Designing a minibinder against a Microbacterium DUF6984 protein

The site on this DUF6984 domain-containing protein from Microbacterium poses a mixed chemical problem. Its strands and loops set leucines, valines and histidines among many acidic side chains and a few arginines, so a binder must cover nonpolar surface while accommodating both kinds of charge.

Target sequence: MCAGRSREGFREIRAEEAALLERLLAREFPGSAELREQLRTITLAEIDADGSLRLSTRSSVRAAVGRRIPVEASYVDRDRVRVHLLLHVVDGYLDELEVLREDSGPIMSRPADQAELDFDQA

Starting binder: VSYSLEELAEAQEKKLEALKKAYEAYQNGDYEKFEEYFSQVDESDFEILEEAVEEAEKQGDERLARRLYTIALRFYFLLRAIKEAQ

A model of the two together, with the target as the first chain:
């Protein structure tokens, strides 16, 4: 049951991945400071071909976020289909960066390569 | 035990694959295949997923709840892409 060995697929974060996550967490919202603290000890595993990432922090600082996905960002891919970035927080901890293209087709340009992101703030 | 909710997630993921095939068929001009695949998804799938998310949360299985919620989001965006293509 306890799949503690699933962490064997985890690796250290790369600079471009850290920069992307920092951009997603740069704005202030309930829990954002705690989530930024969690990044300091983040490791991650790649979980699909679209570039979604499972996240694991060693921090004990729980974030009291106001909703399940506190950050939603997006960009327009090369063929004008939108790609979404959804930052999942589970039990107050960073859990997943989900990357999804609206039509479920293959992503042509990586999120980390985007100079600008559109944020969906309600 | 949440093994039945995990089986539901797997079943709903298969319906999502059918919806993806519907979109691909539409983009290729195969409208008969589009209708065949598209008919496999309906409004009850969202209700089923919503109830499953609530049940997974009640069981304390937040990872499964997020998996189910993510499936619902992917349904939403893909359905929107299909409607915009029509």
């Amino acid at each position: 049951m306890c799949a503690g060995r699933s962490r064997e697929g985890f690796r250290e974060i790369r600079a471009e991945e850290a920069a992307l996550l920092e951009r997603l967490l740069a704005r202030e919202f309930p829990g954002s400071a705690e989530l930024r603290e969690q990044l300091r000890t983040i490791t991650l595993a790649e979980i699909d071909a679209d570039g979604s990432l499972r996240l694991s922090t060693r921090s004990s600082v729980r974030a009291a976020v106001g909703r399940r996905i506190p950050v939603e960002a997006s960009y327009v891919d090369r063929d004008r289909v939108r790609v979404h970035l959804l930052l999942h927080v589970v039990d107050g901890y960073l859990d997943e960066l989900e990357v999804l293209r609206e039509d479920s087709g293959p992503i042509m340009s990586r999120p980390a390569d985007q100079a600008e992101l559109d944020f969906d703030q309600a | 035990v949440s093994y039945s909710l995990e089986e539901l997630a797997e079943a709903q993921e298969k319906k999502l694959e059918a919806l993806k095939k519907a979109y691909e068929a539409y983009q290729n001009g195969d409208y008969e295949k589009f209708e065949e695949y598209f008919s496999q998804v309906d409004e009850s799938d969202f209700e089923i997923l919503e109830e499953a998310v609530e049940e997974a949360e009640k069981q304390g299985d937040e990872r499964l709840a997020r998996r189910l919620y993510t499936i619902a989001l992917r349904f939403y965006f893909l359905l929107r892409a299909i409607k915009e293509a029509q």

The 86-residue binder faces the site mainly with helix 4. All structures and binding changes here are computed, not measured. Each round makes one edit to the parent, the best design so far.

Round 1. Problem: With the binder's arginine 63 changed to glutamine, which binds more tightly, variant or parent? Solution: The parent, by prediction. In helix 4, Arg63 forms a salt bridge with target Asp95, despite lying near target Arg54. Neutral glutamine cannot keep that charge pairing, a possible cause, but the variant cannot be placed reliably on the target.

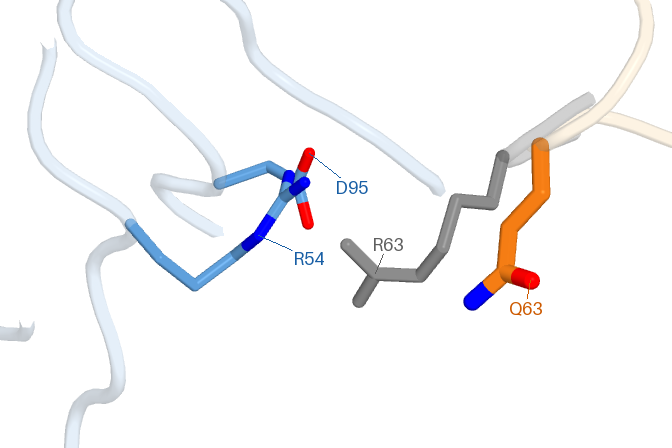
Arginine 63 to glutamine beside target Arg54 and Asp95, with the old side chain gray, the new one orange and target residues blue. Only one of the repeated predictions is pictured each time, with dashes for its possible hydrogen bonds; the text follows the consensus of the predictions, so the two can differ.

Round 2. Problem: Is leucine 78 to glutamine in helix 4 a help, a hindrance or neither? Solution: Neither, in the model. Leucine rests against target Asp103, whereas glutamine hydrogen-bonds to Ser104 in the same loop, perhaps an even trade. The parent stays.

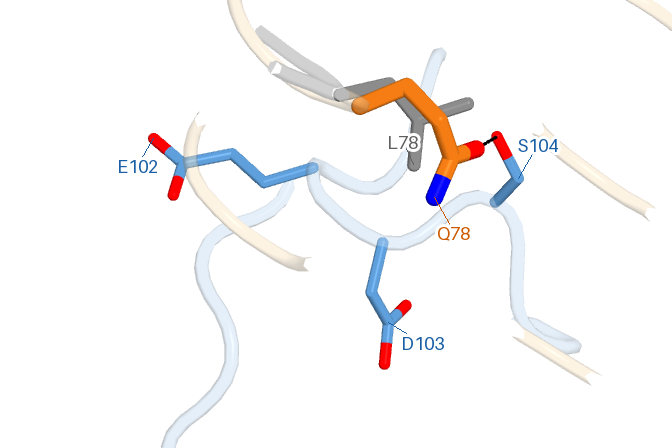
Leucine 78 to glutamine, with target Glu102, Asp103 and Ser104.

Round 3. Problem: Does arginine 66 to serine in helix 4 compromise binding? Solution: No, predicted binding strengthens greatly, and this becomes the parent. Arginine lies against target Arg68, His88 and Val90, hydrogen-bonding to His88 and the backbone of Arg68 and Val89. Serine hydrogen-bonds to Arg68 and His88, and binder Ala65 now meets Arg68. Removing a bulky cation beside the target's arginine probably relieves crowding and repulsion.

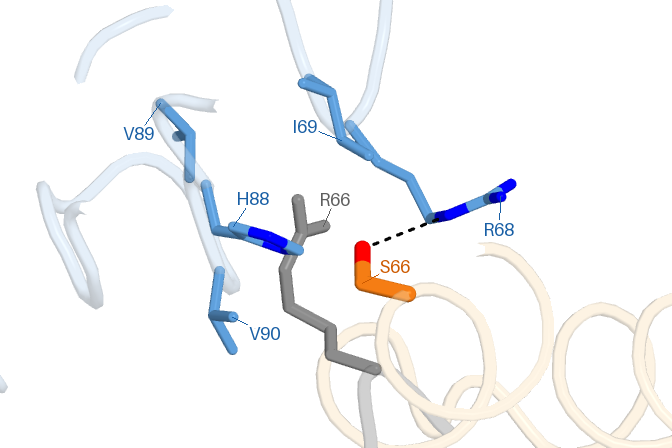
Arginine 66 to serine, with target Arg68, His88, Val89 and Val90.

Round 4. Problem: Would alanine 65 to tyrosine in helix 4 make binding weaker or stronger? Solution: Stronger, the model predicts, and the edit is carried forward. Both residues touch target Arg68, but an aromatic ring offers arginine a broader surface, which may explain the gain. Binder Ser66 loses its bond to Arg68, while binder Glu62 gains contact with it and binder Tyr69 reaches target Glu72 and Leu86.

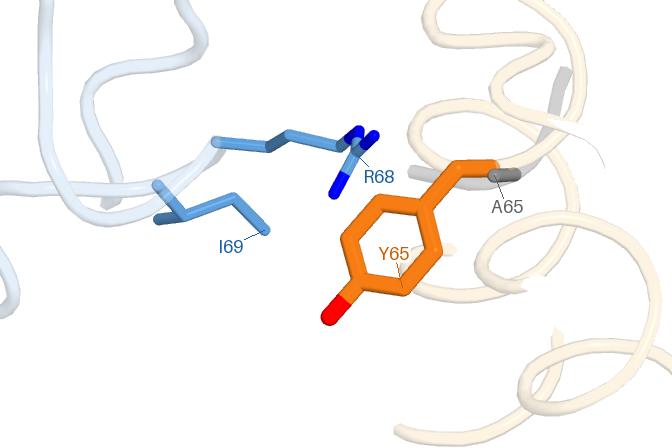
Alanine 65 to tyrosine, with target Arg68 and Ile69.

Round 5. Problem: What is the call on arginine 74 to leucine in helix 4: keep, cut or indifferent? Solution: Cut; predicted binding worsens sharply. Arginine forms salt bridges with target Asp48, Asp50 and Glu98, hydrogen-bonds to the Val99 backbone and leans on Leu100. Leucine keeps only the Leu100 contact, presumably leaving the acidic cluster uncompensated.

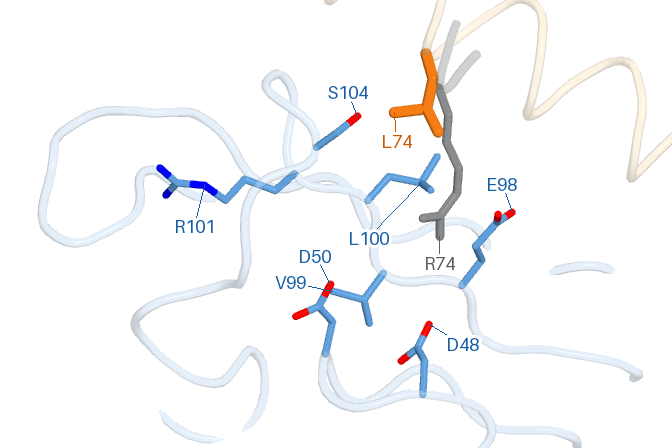
Arginine 74 to leucine, with target Asp48, Asp50, Glu98, Val99 and Leu100.

Round 6. Problem: After tyrosine 69 to phenylalanine in helix 4, does variant or parent bind more tightly? Solution: They look equivalent in the model, so the parent stays. The ring still meets target Ile69 but loses Leu86 and the hydrogen bond to Glu72, suggesting that the hydroxyl adds little.

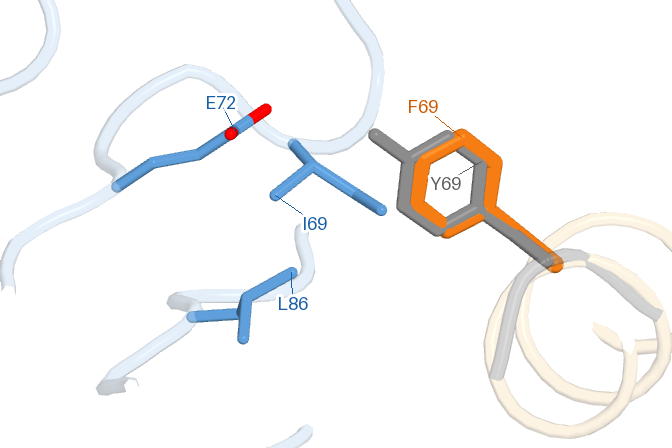
Tyrosine 69 to phenylalanine, with target Ile69, Glu72 and Leu86.

Round 7. Problem: Does glutamate 57 to valine in helix 3 help, hinder or do neither? Solution: It is a predicted hindrance and is dropped. Glutamate forms a salt bridge with target Arg68, while valine makes no lasting contact. The lost charge pairing is a plausible cause, though some helix 4 contacts also disappear.

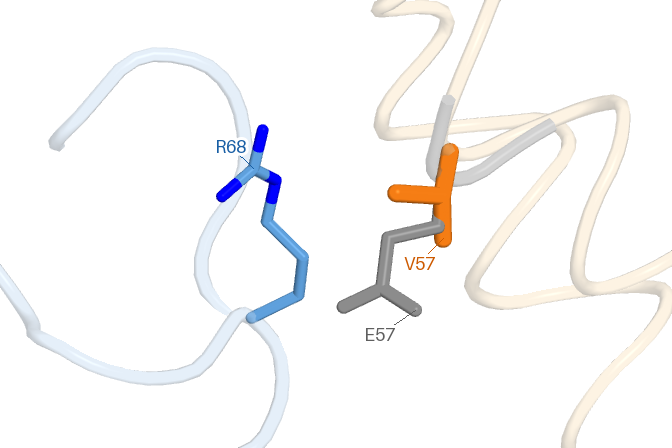
Glutamate 57 to valine, with target Arg68.

Round 8. Problem: Is binding compromised by glutamate 62 to alanine in helix 4? Solution: Yes, severely, by prediction, so the parent stays. Glutamate lies against target Arg68 and Val90 and hydrogen-bonds to the backbone of Asp91, despite their like charges. Alanine retains only the Arg68 contact, apparently lacking the reach and polar tip for the rest.

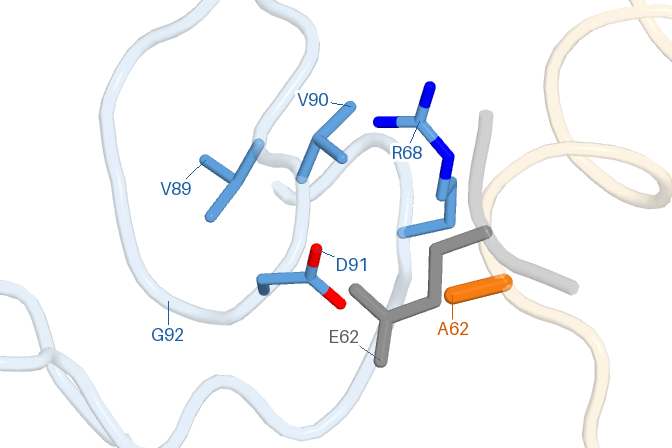
Glutamate 62 to alanine, with target Arg68, Val90 and Asp91.

Round 9. Problem: Would glutamate 62 to lysine bind more weakly or more strongly than the parent? Solution: Far more weakly, the model predicts, and it is discarded. Lysine could in principle pair with target Asp91, but it cannot accept glutamate's backbone hydrogen bond and brings positive charge toward target Arg68. These reasons are tentative, since the modelled complex is uncertain.

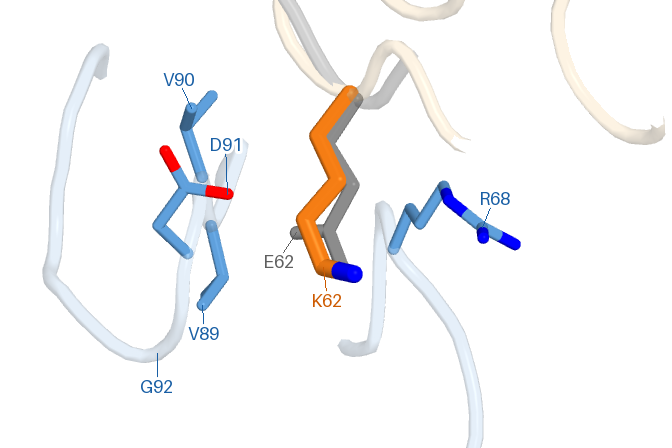
Glutamate 62 to lysine, laid onto the parent's pose, with target Arg68, Val90 and Asp91.

Round 10. Problem: Keep, cut or indifferent on tyrosine 23 to lysine in helix 1? Solution: Indifferent; predicted binding is flat, and tyrosine stays. Lysine keeps the contact with target Asp103 and adds a salt bridge and a backbone hydrogen bond to it. Such bonds may barely repay the cost of displacing water.

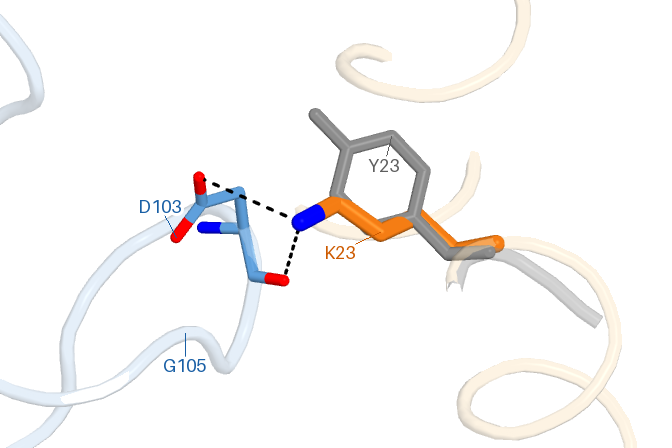
Tyrosine 23 to lysine, with target Asp103 and Gly105.

Round 11. Problem: Which binds more tightly, the parent or the glutamate 62 to arginine variant? Solution: The parent, by a wide predicted margin. No dependable binding arrangement emerges for the variant. Like lysine, arginine probably suits neither the target's Asp91 backbone nor its Arg68.

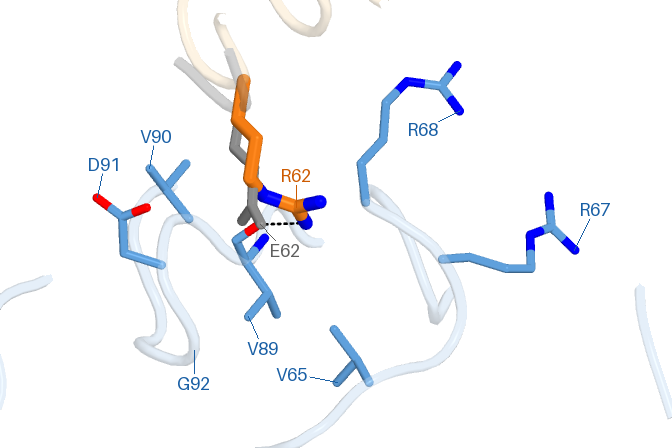
Glutamate 62 to arginine, with target Arg67, Arg68, Val90 and Asp91.

Round 12. Problem: What is the verdict on arginine 80 to lysine in helix 4: help, hindrance or neither? Solution: Neither, by prediction, and the parent stays. Arginine's salt bridge with target Glu102 disappears, and lysine finds no regular partner, so that bridge seems dispensable.

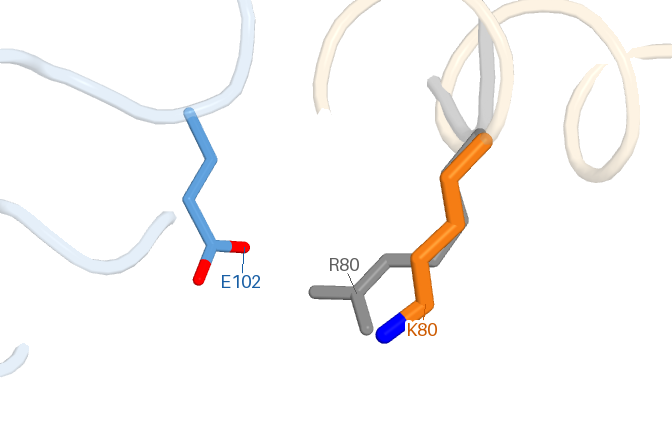
Arginine 80 to lysine, with target Glu102.

Round 13. Problem: Does glutamate 62 to tyrosine compromise binding? Solution: Yes, predicted binding falls steeply, and glutamate stays. The ring touches target Arg68 but gives up Val90 and the Asp91 backbone bond, and several other helix 4 contacts vanish. Bulk appears to be no substitute for a well-placed carboxylate.

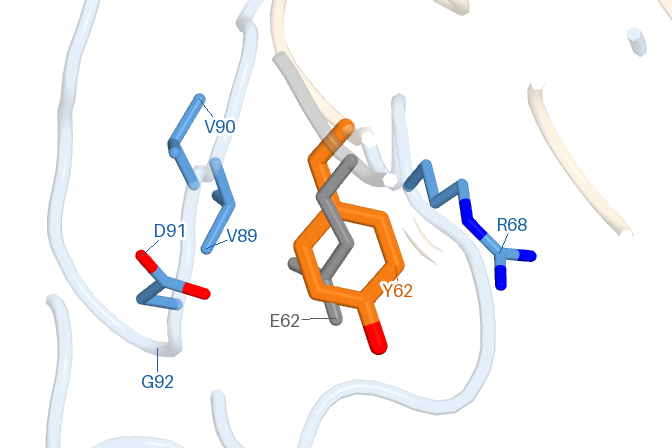
Glutamate 62 to tyrosine, with target Arg68, Val90 and Asp91.

Round 14. Problem: Would phenylalanine 77 to histidine in helix 4 weaken or strengthen binding? Solution: Weaken it, in the model, so the edit is dropped. Phenylalanine covers target His84, Leu100 and Glu102, while histidine touches only Glu102. The smaller, more polar ring probably fills this patch less well.

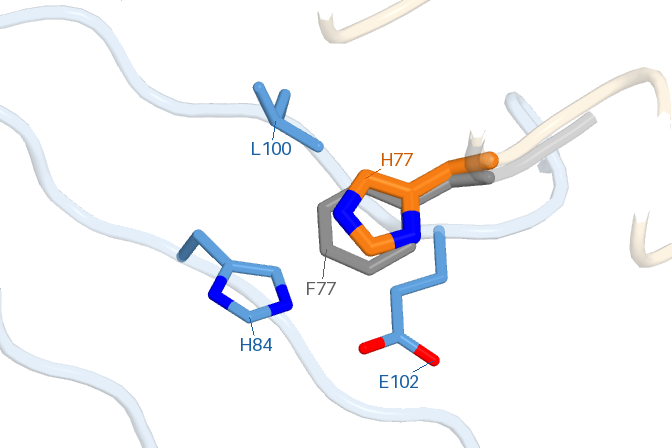
Phenylalanine 77 to histidine, with target His84, Leu100 and Glu102.

Round 15. Problem: What is the call on leucine 78 to tyrosine: keep, cut or indifferent? Solution: Cut; predicted binding is much worse. Leucine nestles against target Asp103 and Ser104. Since glutamine is tolerated in an earlier parent, the ring may simply be too large, but the variant's placement is too uncertain to show this.

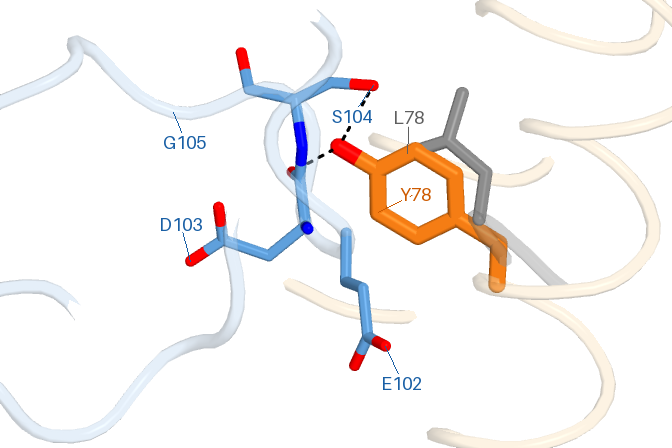
Leucine 78 to tyrosine, with target Glu102, Asp103 and Ser104.

Round 16. Problem: With phenylalanine 77 to tyrosine, does variant or parent bind more tightly? Solution: Neither is predicted to lead, and phenylalanine stays. Like histidine, tyrosine loses target Leu100, but it holds His84 as well as Glu102 and adds a hydrogen bond to His84. A ring large enough to reach His84 may be what matters.

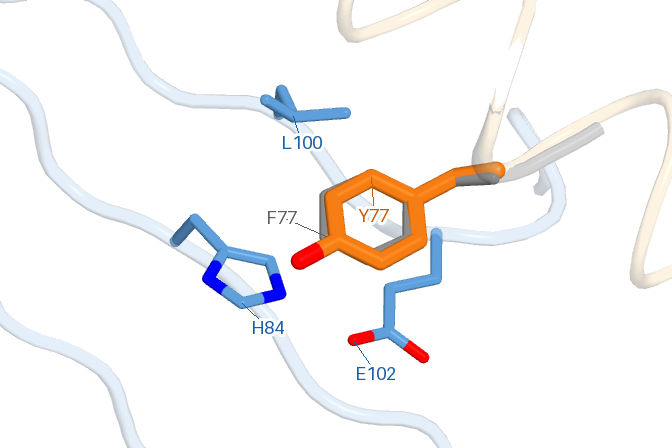
Phenylalanine 77 to tyrosine, with target His84, Leu100 and Glu102.

Round 17. Problem: Is leucine 73 to valine in helix 4 a help, a hindrance or neither? Solution: A predicted help, and this becomes the parent. Leucine presses against target Leu86 and Leu100, whereas valine only grazes Glu98 and Leu100. The contacts do not explain the gain, though a shorter side chain might let the helix settle better.

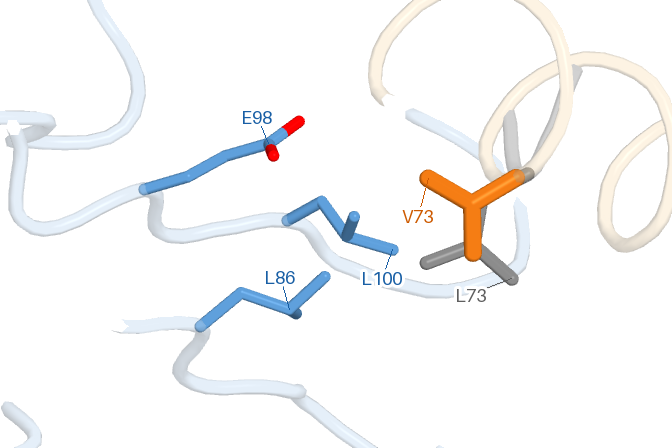
Leucine 73 to valine, with target Leu86, Glu98 and Leu100.

Round 18. Problem: Does glutamate 62 to asparagine compromise binding? Solution: Yes, heavily, by prediction, so the parent stays. Here glutamate also forms a salt bridge with target Arg68. Asparagine hydrogen-bonds to Arg68 and Asp91 but loses that bridge and the Val90 contact. Polarity alone seems insufficient without glutamate's length and charge.

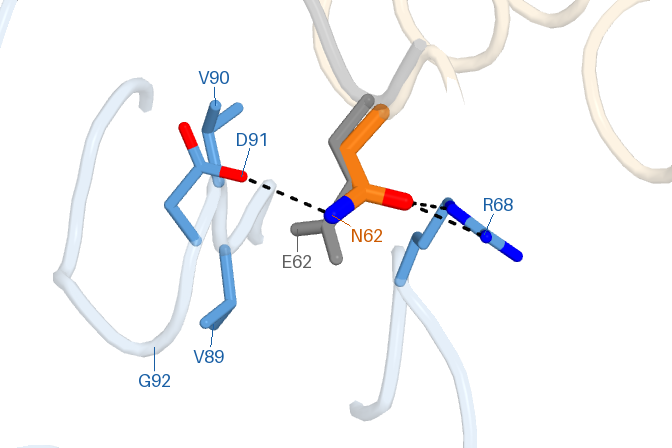
Glutamate 62 to asparagine, with target Arg68, Val90 and Asp91.

Round 19. Problem: Would tyrosine 23 to phenylalanine make binding weaker or stronger? Solution: Probably neither; the predictions are roughly equal, and tyrosine stays. Either ring rests on target Asp103, so the hydroxyl seems unnecessary. Binder Glu62 loses its salt bridge to target Arg68 without apparent cost.

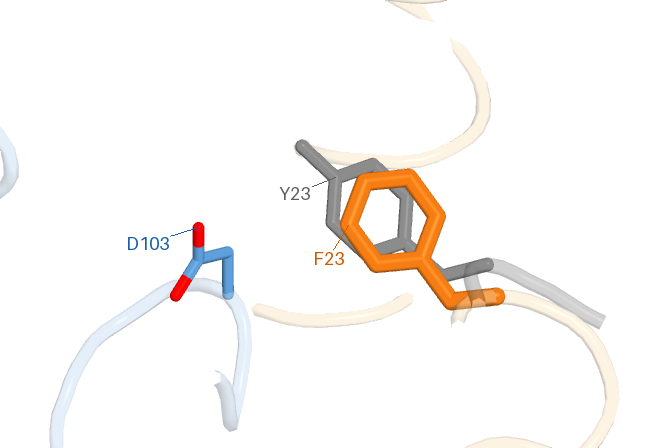
Tyrosine 23 to phenylalanine, with target Asp103.

The best design comes from round 17 and carries arginine 66 to serine, alanine 65 to tyrosine and leucine 73 to valine. It is predicted to bind far better than the start, with a confidently modelled interface.

Final binder: VSYSLEELAEAQEKKLEALKKAYEAYQNGDYEKFEEYFSQVDESDFEILEEAVEEAEKQGDERLYSRLYTIAVRFYFLLRAIKEAQ

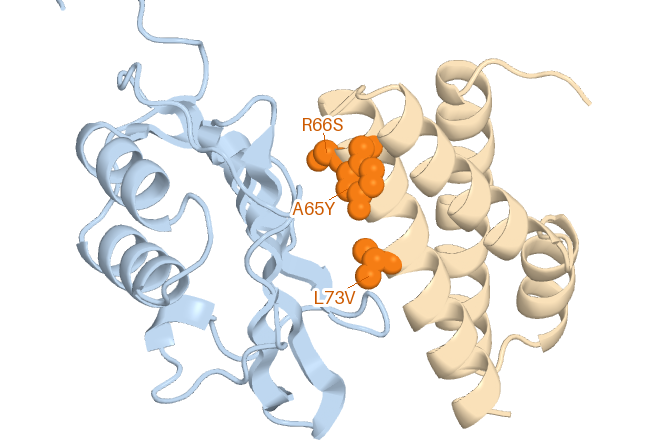
The final complex, with the target pale blue, the binder pale orange and side chains that differ from the start as orange spheres.

For this target, the predictions favor an interface carried by helix 4, with binder Glu62 reaching the target's Val90 and Asp91 backbone, and binder Arg74 meeting its Asp48, Asp50 and Glu98. Around target Arg68, they favor a binder with an aromatic ring at 65, a small polar residue at 66 and an acid at 57. They also prefer arginine at 63 opposite target Asp95, compact valine at 73, and phenylalanine or tyrosine at 77 against target His84. Binder positions 23, 69 and 80 tolerate the edits tried. The predictions argue against replacing Glu62, removing the charge at 57, 63 or 74, and placing arginine at 66, histidine at 77 or a bulky ring at 78.